Scientist: The target is FlgN, a flagellar protein from Burkholderiaceae. Its sequence is MTGTGSLHQLLVDVIADCVGYRKLVQLLEDQFAAALRLDTVRLGVLAGVIAAEADAIDMRHRYRIERLGQVRGAVLALGRRLLADDRHAMQRASFVERCEEVKLLAARCQALTRRNSGLLVAQYEVMQRLMYGERHTYVPT

The starting design, a 73-residue minibinder, is MIDDFFEKLLELFESSGNFKTLLEELEKFFDEFFENEDITEDEFLEAAVILVKFFAGLLEYQIYELAELRKKK

A model of the two together, with the target as the first chain:
């Protein structure tokens, strides 16, 4: 019971993570576009949706950690259990494939966040100019 | 390590209002944390998600302030 239920739940969770990260990728692209337009209403909506999706992913991650523990080779240990039974070869391949997809999507989310951070830097500099008028200041005499 | 970094970022944001320093620390975090070969896959995944959430709030705040400045023009 626990073994089969645990494998099923792990597969469900990894699939949910793939879906969640794909949503985050799109939300981060939408965030970039909204920021370029200074669309504060859209950015407010996006911040809420991004937070909800990120919280869902984080919660599944923490729940998985509680069940498996933060041990080195937890993925390897799971793979060894799956490799010991040829009846699970297709499920093992799917699980491995989904884990690789989660890694790639998380890396993409990190890269998109970094790109959006660069936009924030540029827009901070615009705000500084509007508040203090530093670019081409009047030369006092 | 990740928890300490975000606590440092929150303190910096709340205490100084020096947004340039905050952005420089964020970029340093990207370089140092996500390129560190000693972090585990779980730590990488956790940090990536937390940064997405933290940054969404930061961006919203700054764009709101920029939009308000534009209105006063």
């Amino acid at each position: 019971m626990t073994g089969t239920g645990s494998l099923h739940q792990l597969l469900v969770d990894v699939i949910a993570d793939c879906v969640g990260y794909r949503k985050l990728v799109q939300l981060l692209e939408d965030q970039f576009a909204a920021a370029l337009r200074l669309d504060t209403v859209r950015l407010g909506v996006l911040a809420g949706v991004i937070a909800a999706e990120a919280d869902a992913i984080d919660m599944r991650h923490r729940y998985r950690i509680e069940r498996l523990g933060q041990v080195r080779g937890a993925v390897l240990a799971l793979g060894r259990r799956l490799l010991a039974d040829d009846r699970h070869a297709m499920q093992r391949a799917s699980f491995v494939e989904r884990c690789e997809e989660v890694k790639l999507l998380a890396a993409r989310c990190q890269a998109l966040t970094r790109r959006n951070s660069g936009l924030l830097v540029a827009q901070y500099e615009v705000m500084q100019r509007l508040m203090y008028g530093e670019r081409h200041t009047y030369v006092p005499t | 390590m990740i928890d300490d970094f975000f606590e440092k970022l929150l303190e910096l944001f709340e205490s100084s209002g020096n947004f340039k320093t905050l952005l420089e620390e964020l970029e340093k975090f990207f370089d140092e944390f996500f390129e560190n070969e000693d972090i585990t896959e779980d730590e990488f995944l956790e940090a990536a998600v937390i940064l997405v959430k933290f940054f969404a709030g930061l961006l919203e705040y700054q764009i709101y302030e920029l939009a308000e400045l534009r209105k006063k023009k």

What site does it cover?

Colleague: A long, mostly helical surface. All structures and effects on binding here are a prediction model's presumably reasonable guesses, not measurements. Binder helix 3 runs from target H61 and K103, past A47 and I50, to a hydrophobic patch around L38, L120 and M127. Binder helix 2 lies along target Q110, R114, V121 and Y124.

Scientist: Call the best design at each point the parent. What do A48V and L59I, both in helix 3, do?

Colleague: They are expected to enhance affinity. Binder A48 only grazes target A106, whereas the larger valine rests against it. At binder position 59, isoleucine keeps target L120 and trades Q31 and A35 for L43 and N116. The branched side chains may fit more snugly, though neither can be credited alone. This variant becomes the parent.

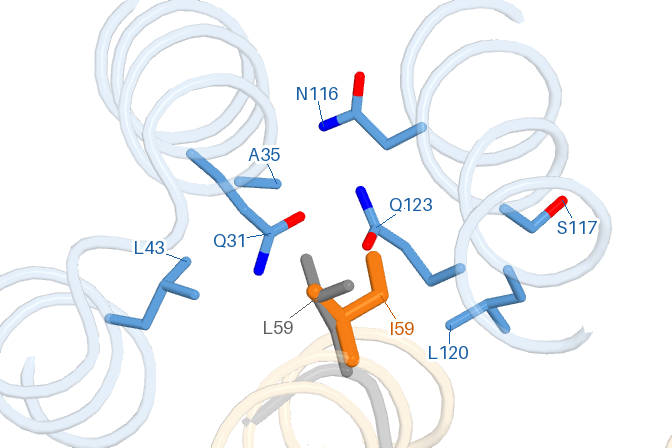
L59I near target Q31, L43, N116 and L120, with the old side chain gray, the new one orange and target residues blue. Each close-up shows one of several predicted models, with close polar atoms joined by dashes; the description keeps to bonds found in a majority of the models.

Scientist: What about F34R in helix 2 with D42S early in helix 3?

Colleague: That pair is predicted to reduce affinity, so the parent stays. Binder F34 lies against target Q110, and binder D42 against target H61 and I65. Both replacements make only glancing contact, which suggests this end of the interface loosens.

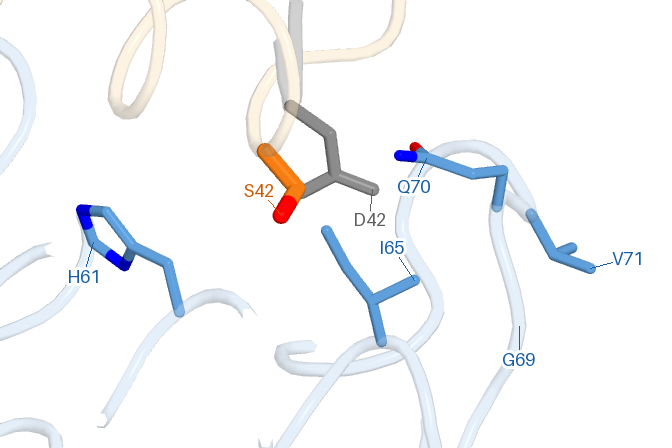
D42S beside target H61, I65 and Q70.

Scientist: And L23F in helix 2 with Q62G in helix 3?

Colleague: Expected affinity is about the same, and neither is kept. Phenylalanine adds target S117 to leucine's contacts with L120 and V121. Glycine gives up glutamine's packing against target L120, but its backbone hydrogen bonds to target Y124. Gains and losses may balance.

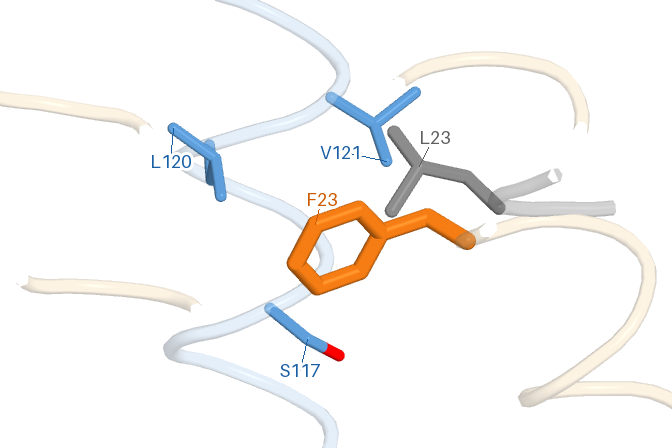
L23F among target S117, L120 and V121.

Scientist: Suppose we take L23R instead, with E65M in helix 3?

Colleague: No real change in affinity is predicted, so the parent stands. Arginine keeps target V121, perhaps through its aliphatic stem, but loses L120. Binder position 65 hardly reaches target M127 with either side chain.

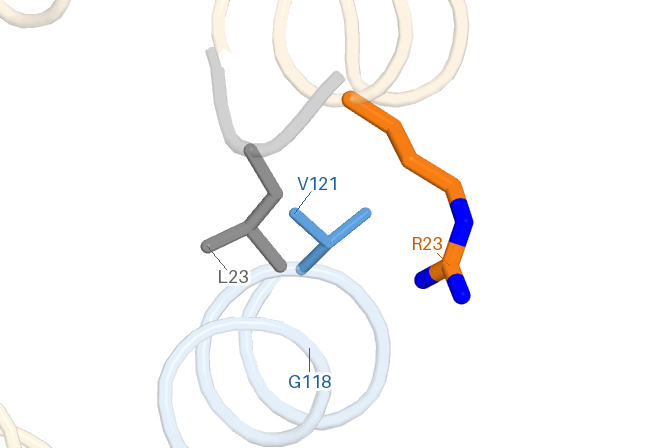
L23R near target G118 and V121, with the old binder overlaid on the new pose.

Scientist: How does E27R in helix 2 fare with A67I in helix 3?

Colleague: This variant is expected to leave affinity unchanged and is set aside. Binder E27 only brushes target S117, while arginine hydrogen bonds to it and to the backbone of target R114. That brings two positive charges together, possibly cancelling the benefit. Binder position 67 loses a marginal contact with target T40.

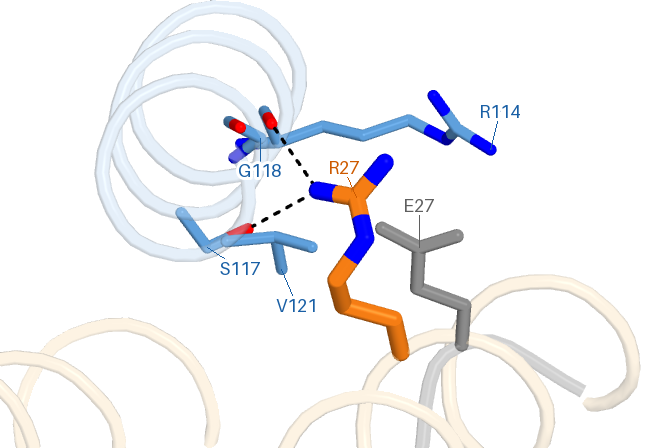
E27R beside target R114 and S117.

Scientist: What happens with D42S, V52Y and A56N, all along helix 3?

Colleague: They are expected to reduce affinity greatly and are discarded. Binder V52 contacts target L28, but tyrosine also reaches L24, C109 and T113 and hydrogen bonds to the target backbone. Asparagine retains alanine's nonpolar partners, target A47 and I50, and serine replaces aspartate's packing with a backbone hydrogen bond to target H61. The binder shifts, so I suspect crowding, or a polar amide poorly suited to its surroundings.

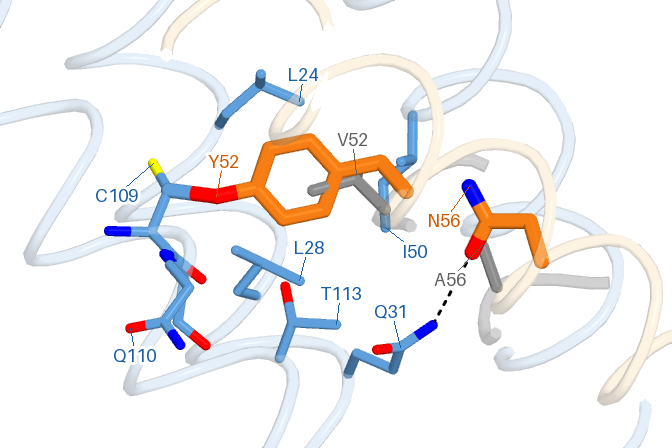
V52Y and A56N amid target L24, L28, I50, C109 and T113.

Scientist: And V52L, F55R and Q62H in the same helix?

Colleague: Predicted affinity falls, so the parent remains. Leucine keeps target L28, and histidine adds target Y124 to L120. Binder F55 spans target T113, S117 and L120, whereas arginine hydrogen bonds to T113 but loses L120. Exchanging an aromatic ring for a charge may be costly here, though that mutation isn't isolated.

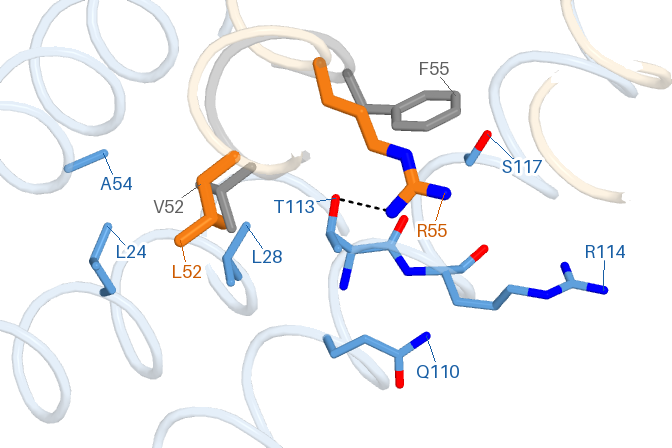
F55R and V52L near target L28, T113 and S117.

Scientist: What of D31P in helix 2, with L51F and L66F in helix 3?

Colleague: Together they are expected to reduce affinity, and none carries forward. Proline removes binder D31's salt bridge with target R114 and could distort the helix. Binder F51 adds target R114 to Q110 and T113, while binder F66 keeps target M127 but swaps L38 and V126 for Y124. The proline is a plausible cause.

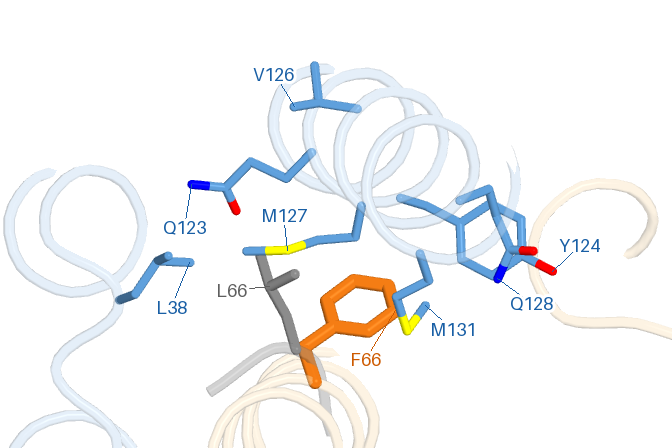
L66F near target L38, Y124, V126 and M127.

Scientist: How about K20F in helix 2, together with V52A and Q62G?

Colleague: Enhanced affinity is expected, making this the parent. Binder K20 meets only target Y124, but phenylalanine spreads across V121, Y124, E125 and Q128. Alanine withdraws from target L28, and glycine again trades target L120 for a backbone hydrogen bond to Y124. The smaller residues may let the helices settle together, although Q62G brings no predicted gain alongside L23F.

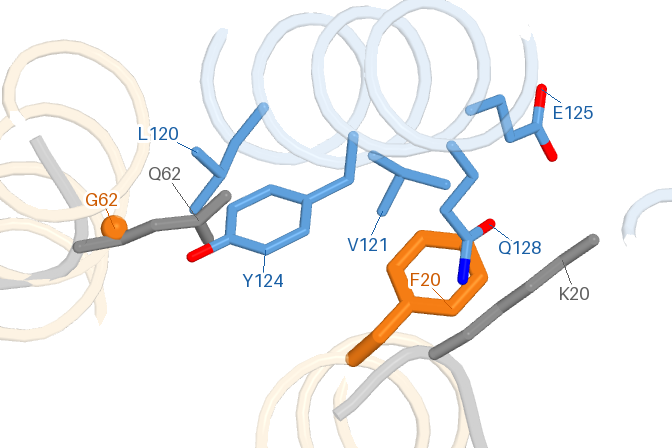
K20F and Q62G around target L120, V121, Y124 and Q128, with the old binder overlaid on the new pose.

Scientist: What do F34Y and D42N do to that parent?

Colleague: They are predicted to reduce affinity and are dropped. Tyrosine contacts target Q110 just as phenylalanine does, while binder position 42 moves from target H61 to I65. Aspartate's negative charge may suit the histidine, which would also fit both serine variants.

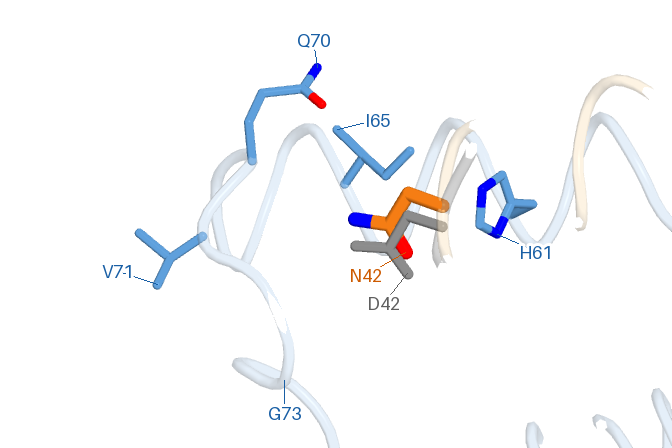
D42N beside target H61 and I65.

Scientist: And E27R with T40I, in the loop before helix 3?

Colleague: Affinity is expected to hold steady, so the parent is unchanged. Binder E27 now has a salt bridge with target R114. Arginine replaces it with a backbone hydrogen bond and a like-charge approach, still bonding to target S117. Isoleucine largely loses threonine's contact with target R72. The contacts don't explain why these losses cost so little.

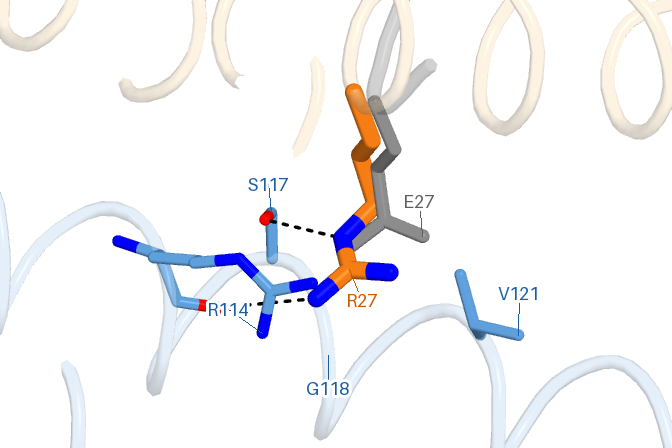
E27R near target R114, S117, G118 and V121.

Scientist: What comes of F44W, V49L and G62W in helix 3?

Colleague: Reduced affinity is the prediction, and they aren't retained. Binder W44 keeps target A106 and A107, adding K103 and a hydrogen bond to Q110. Binder L49 adds target D58. Binder W62 lies against target L120 and Y124 but lacks glycine's backbone hydrogen bond, and binder F20 loses target E125 and Q128. Bulk at position 62 may disturb that cluster.

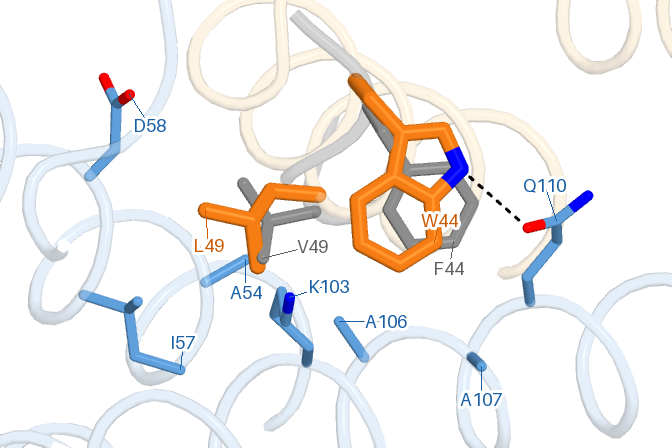
V49L and F44W near target A54, D58, K103, A106 and Q110.

Scientist: And I59Y with R70G, farther along that helix?

Colleague: These are expected to reduce affinity, so we keep the parent. Tyrosine extends isoleucine's contacts with target Q31 and N116 to A35, L43 and L120, and hydrogen bonds to the target backbone. Glycine gives up arginine's packing against target L38 and M127. Crowding, lost packing or a more flexible helix could each be responsible.

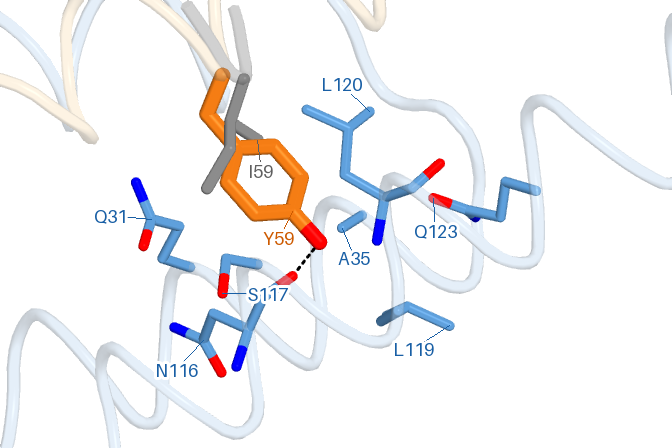
I59Y among target Q31, A35, N116 and L120.

Scientist: What about F20I with V49P?

Colleague: Predicted affinity hardly moves, and neither is adopted. Of phenylalanine's partners, isoleucine keeps only target Y124, so the ring's wider reach may be dispensable. Proline keeps valine's contacts with target A54 and I57 but loses Y21. Why a helical proline is tolerated isn't clear from the contacts.

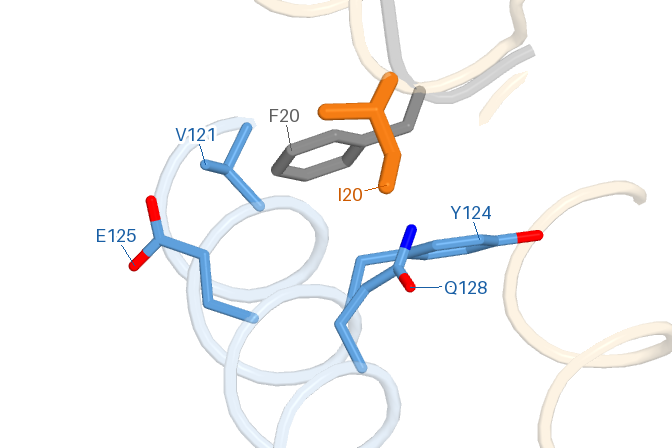
F20I near target V121, Y124, E125 and Q128.

Scientist: How do L51Y and L66Y fare?

Colleague: They are expected to leave affinity much as it is, and the parent stays. Binder L51 only skims target T113, whereas tyrosine covers Q110, T113 and R114. At binder position 66, tyrosine keeps target M127 but exchanges Q123 and Y124 for L38. One mutation might offset the other.

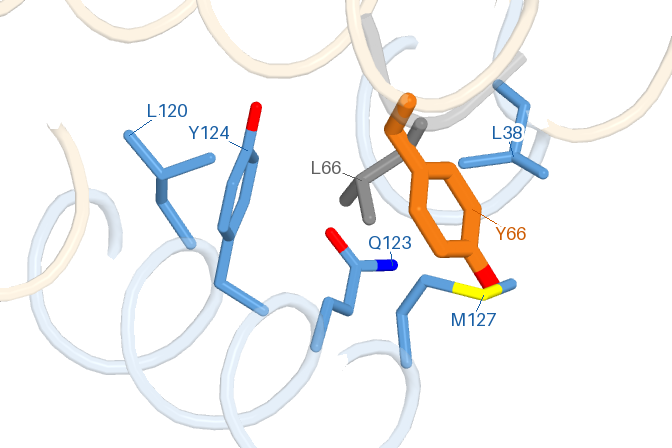
L66Y near target L38, Q123, Y124 and M127.

Scientist: And L51Y with I63A, also in helix 3?

Colleague: This pairing is expected to enhance affinity and becomes the parent. Tyrosine again fills out the contact with target Q110 and T113. Binder I63 presses against target A35, L38, L43 and L120, while alanine scarcely reaches that patch. Less bulk may let the helix seat better, but the two L51Y variants also differ at position 66, so credit remains uncertain.

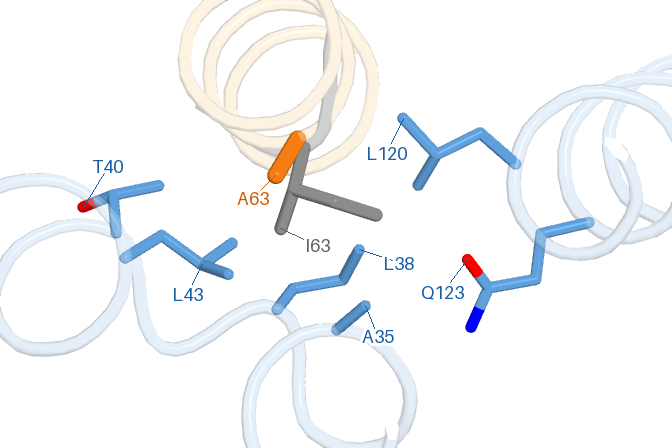
I63A facing target A35, L38, L43 and L120.

Scientist: What do L45F and E60F do in helix 3?

Colleague: Little difference in affinity is expected, so they aren't kept. Binder F45 adds target H61, K103 and A106 to leucine's contact with V102. Binder F60 adds target T40 to L43 and G44. Losses elsewhere, including binder E41's contact with target K103, may cancel the extra packing.

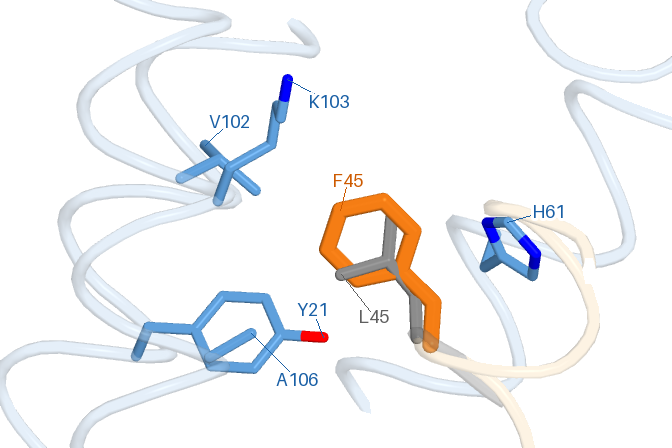
L45F among target H61, V102, K103 and A106.

Scientist: And F5L in helix 1 with L69R late in helix 3?

Colleague: Modelled affinity stays level, and the parent is retained. Binder position 5 has no consistent target contact either way. At position 69, arginine keeps target M127 but loses Y124, apparently a tolerable trade near the helix end.

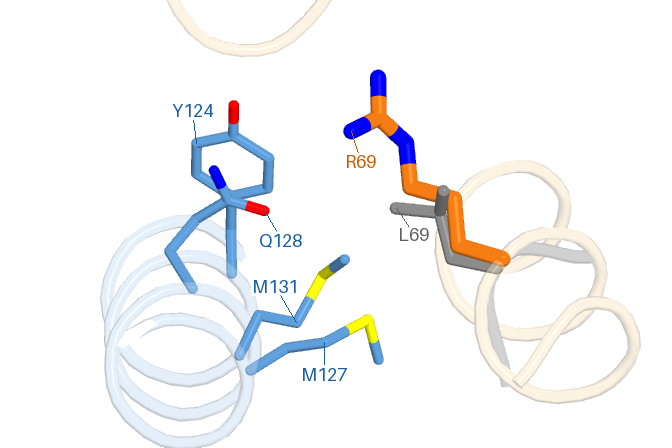
L69R beside target Y124 and M127.

Scientist: Which design comes out best overall?

Colleague: The one carrying K20F, A48V, L51Y, V52A, L59I, Q62G and I63A, which together are expected to enhance affinity greatly over the start. Its sequence is MIDDFFEKLLELFESSGNFFTLLEELEKFFDEFFENEDITEDEFLEAVVIYAKFFAGLIEYGAYELAELRKKK

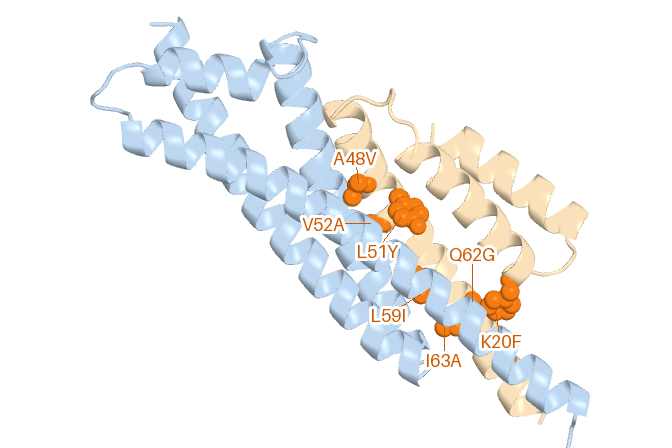
The final complex, with the target pale blue, the binder pale orange and side chains that differ from the start as orange spheres.

Scientist: So what does this target want from a binder?

Colleague: The predictions favor a mostly hydrophobic face on helix 3, with large and small side chains carefully placed. Binder F44 and V48 cover target A106, aromatic binder Y51 and F55 lie along target T113, and aliphatic binder I59 and L66 meet the patch around target L120. From helix 2, a hydrophobic residue at position 20 contacts target Y124.

They also favor small residues at binder positions 52, 56, 62 and 63, and keeping binder D31 and D42 opposite target R114 and H61. Binder positions 23, 27, 45, 60 and 69 appear more tolerant.

Because the mutations come in groups, these preferences are inferences. The predictions argue against enlarging binder positions 52 or 62, putting arginine at 55 or tyrosine at 59, or replacing either aspartate. Extra contacts alone are a poor guide, since several variants that add them are expected to reduce affinity.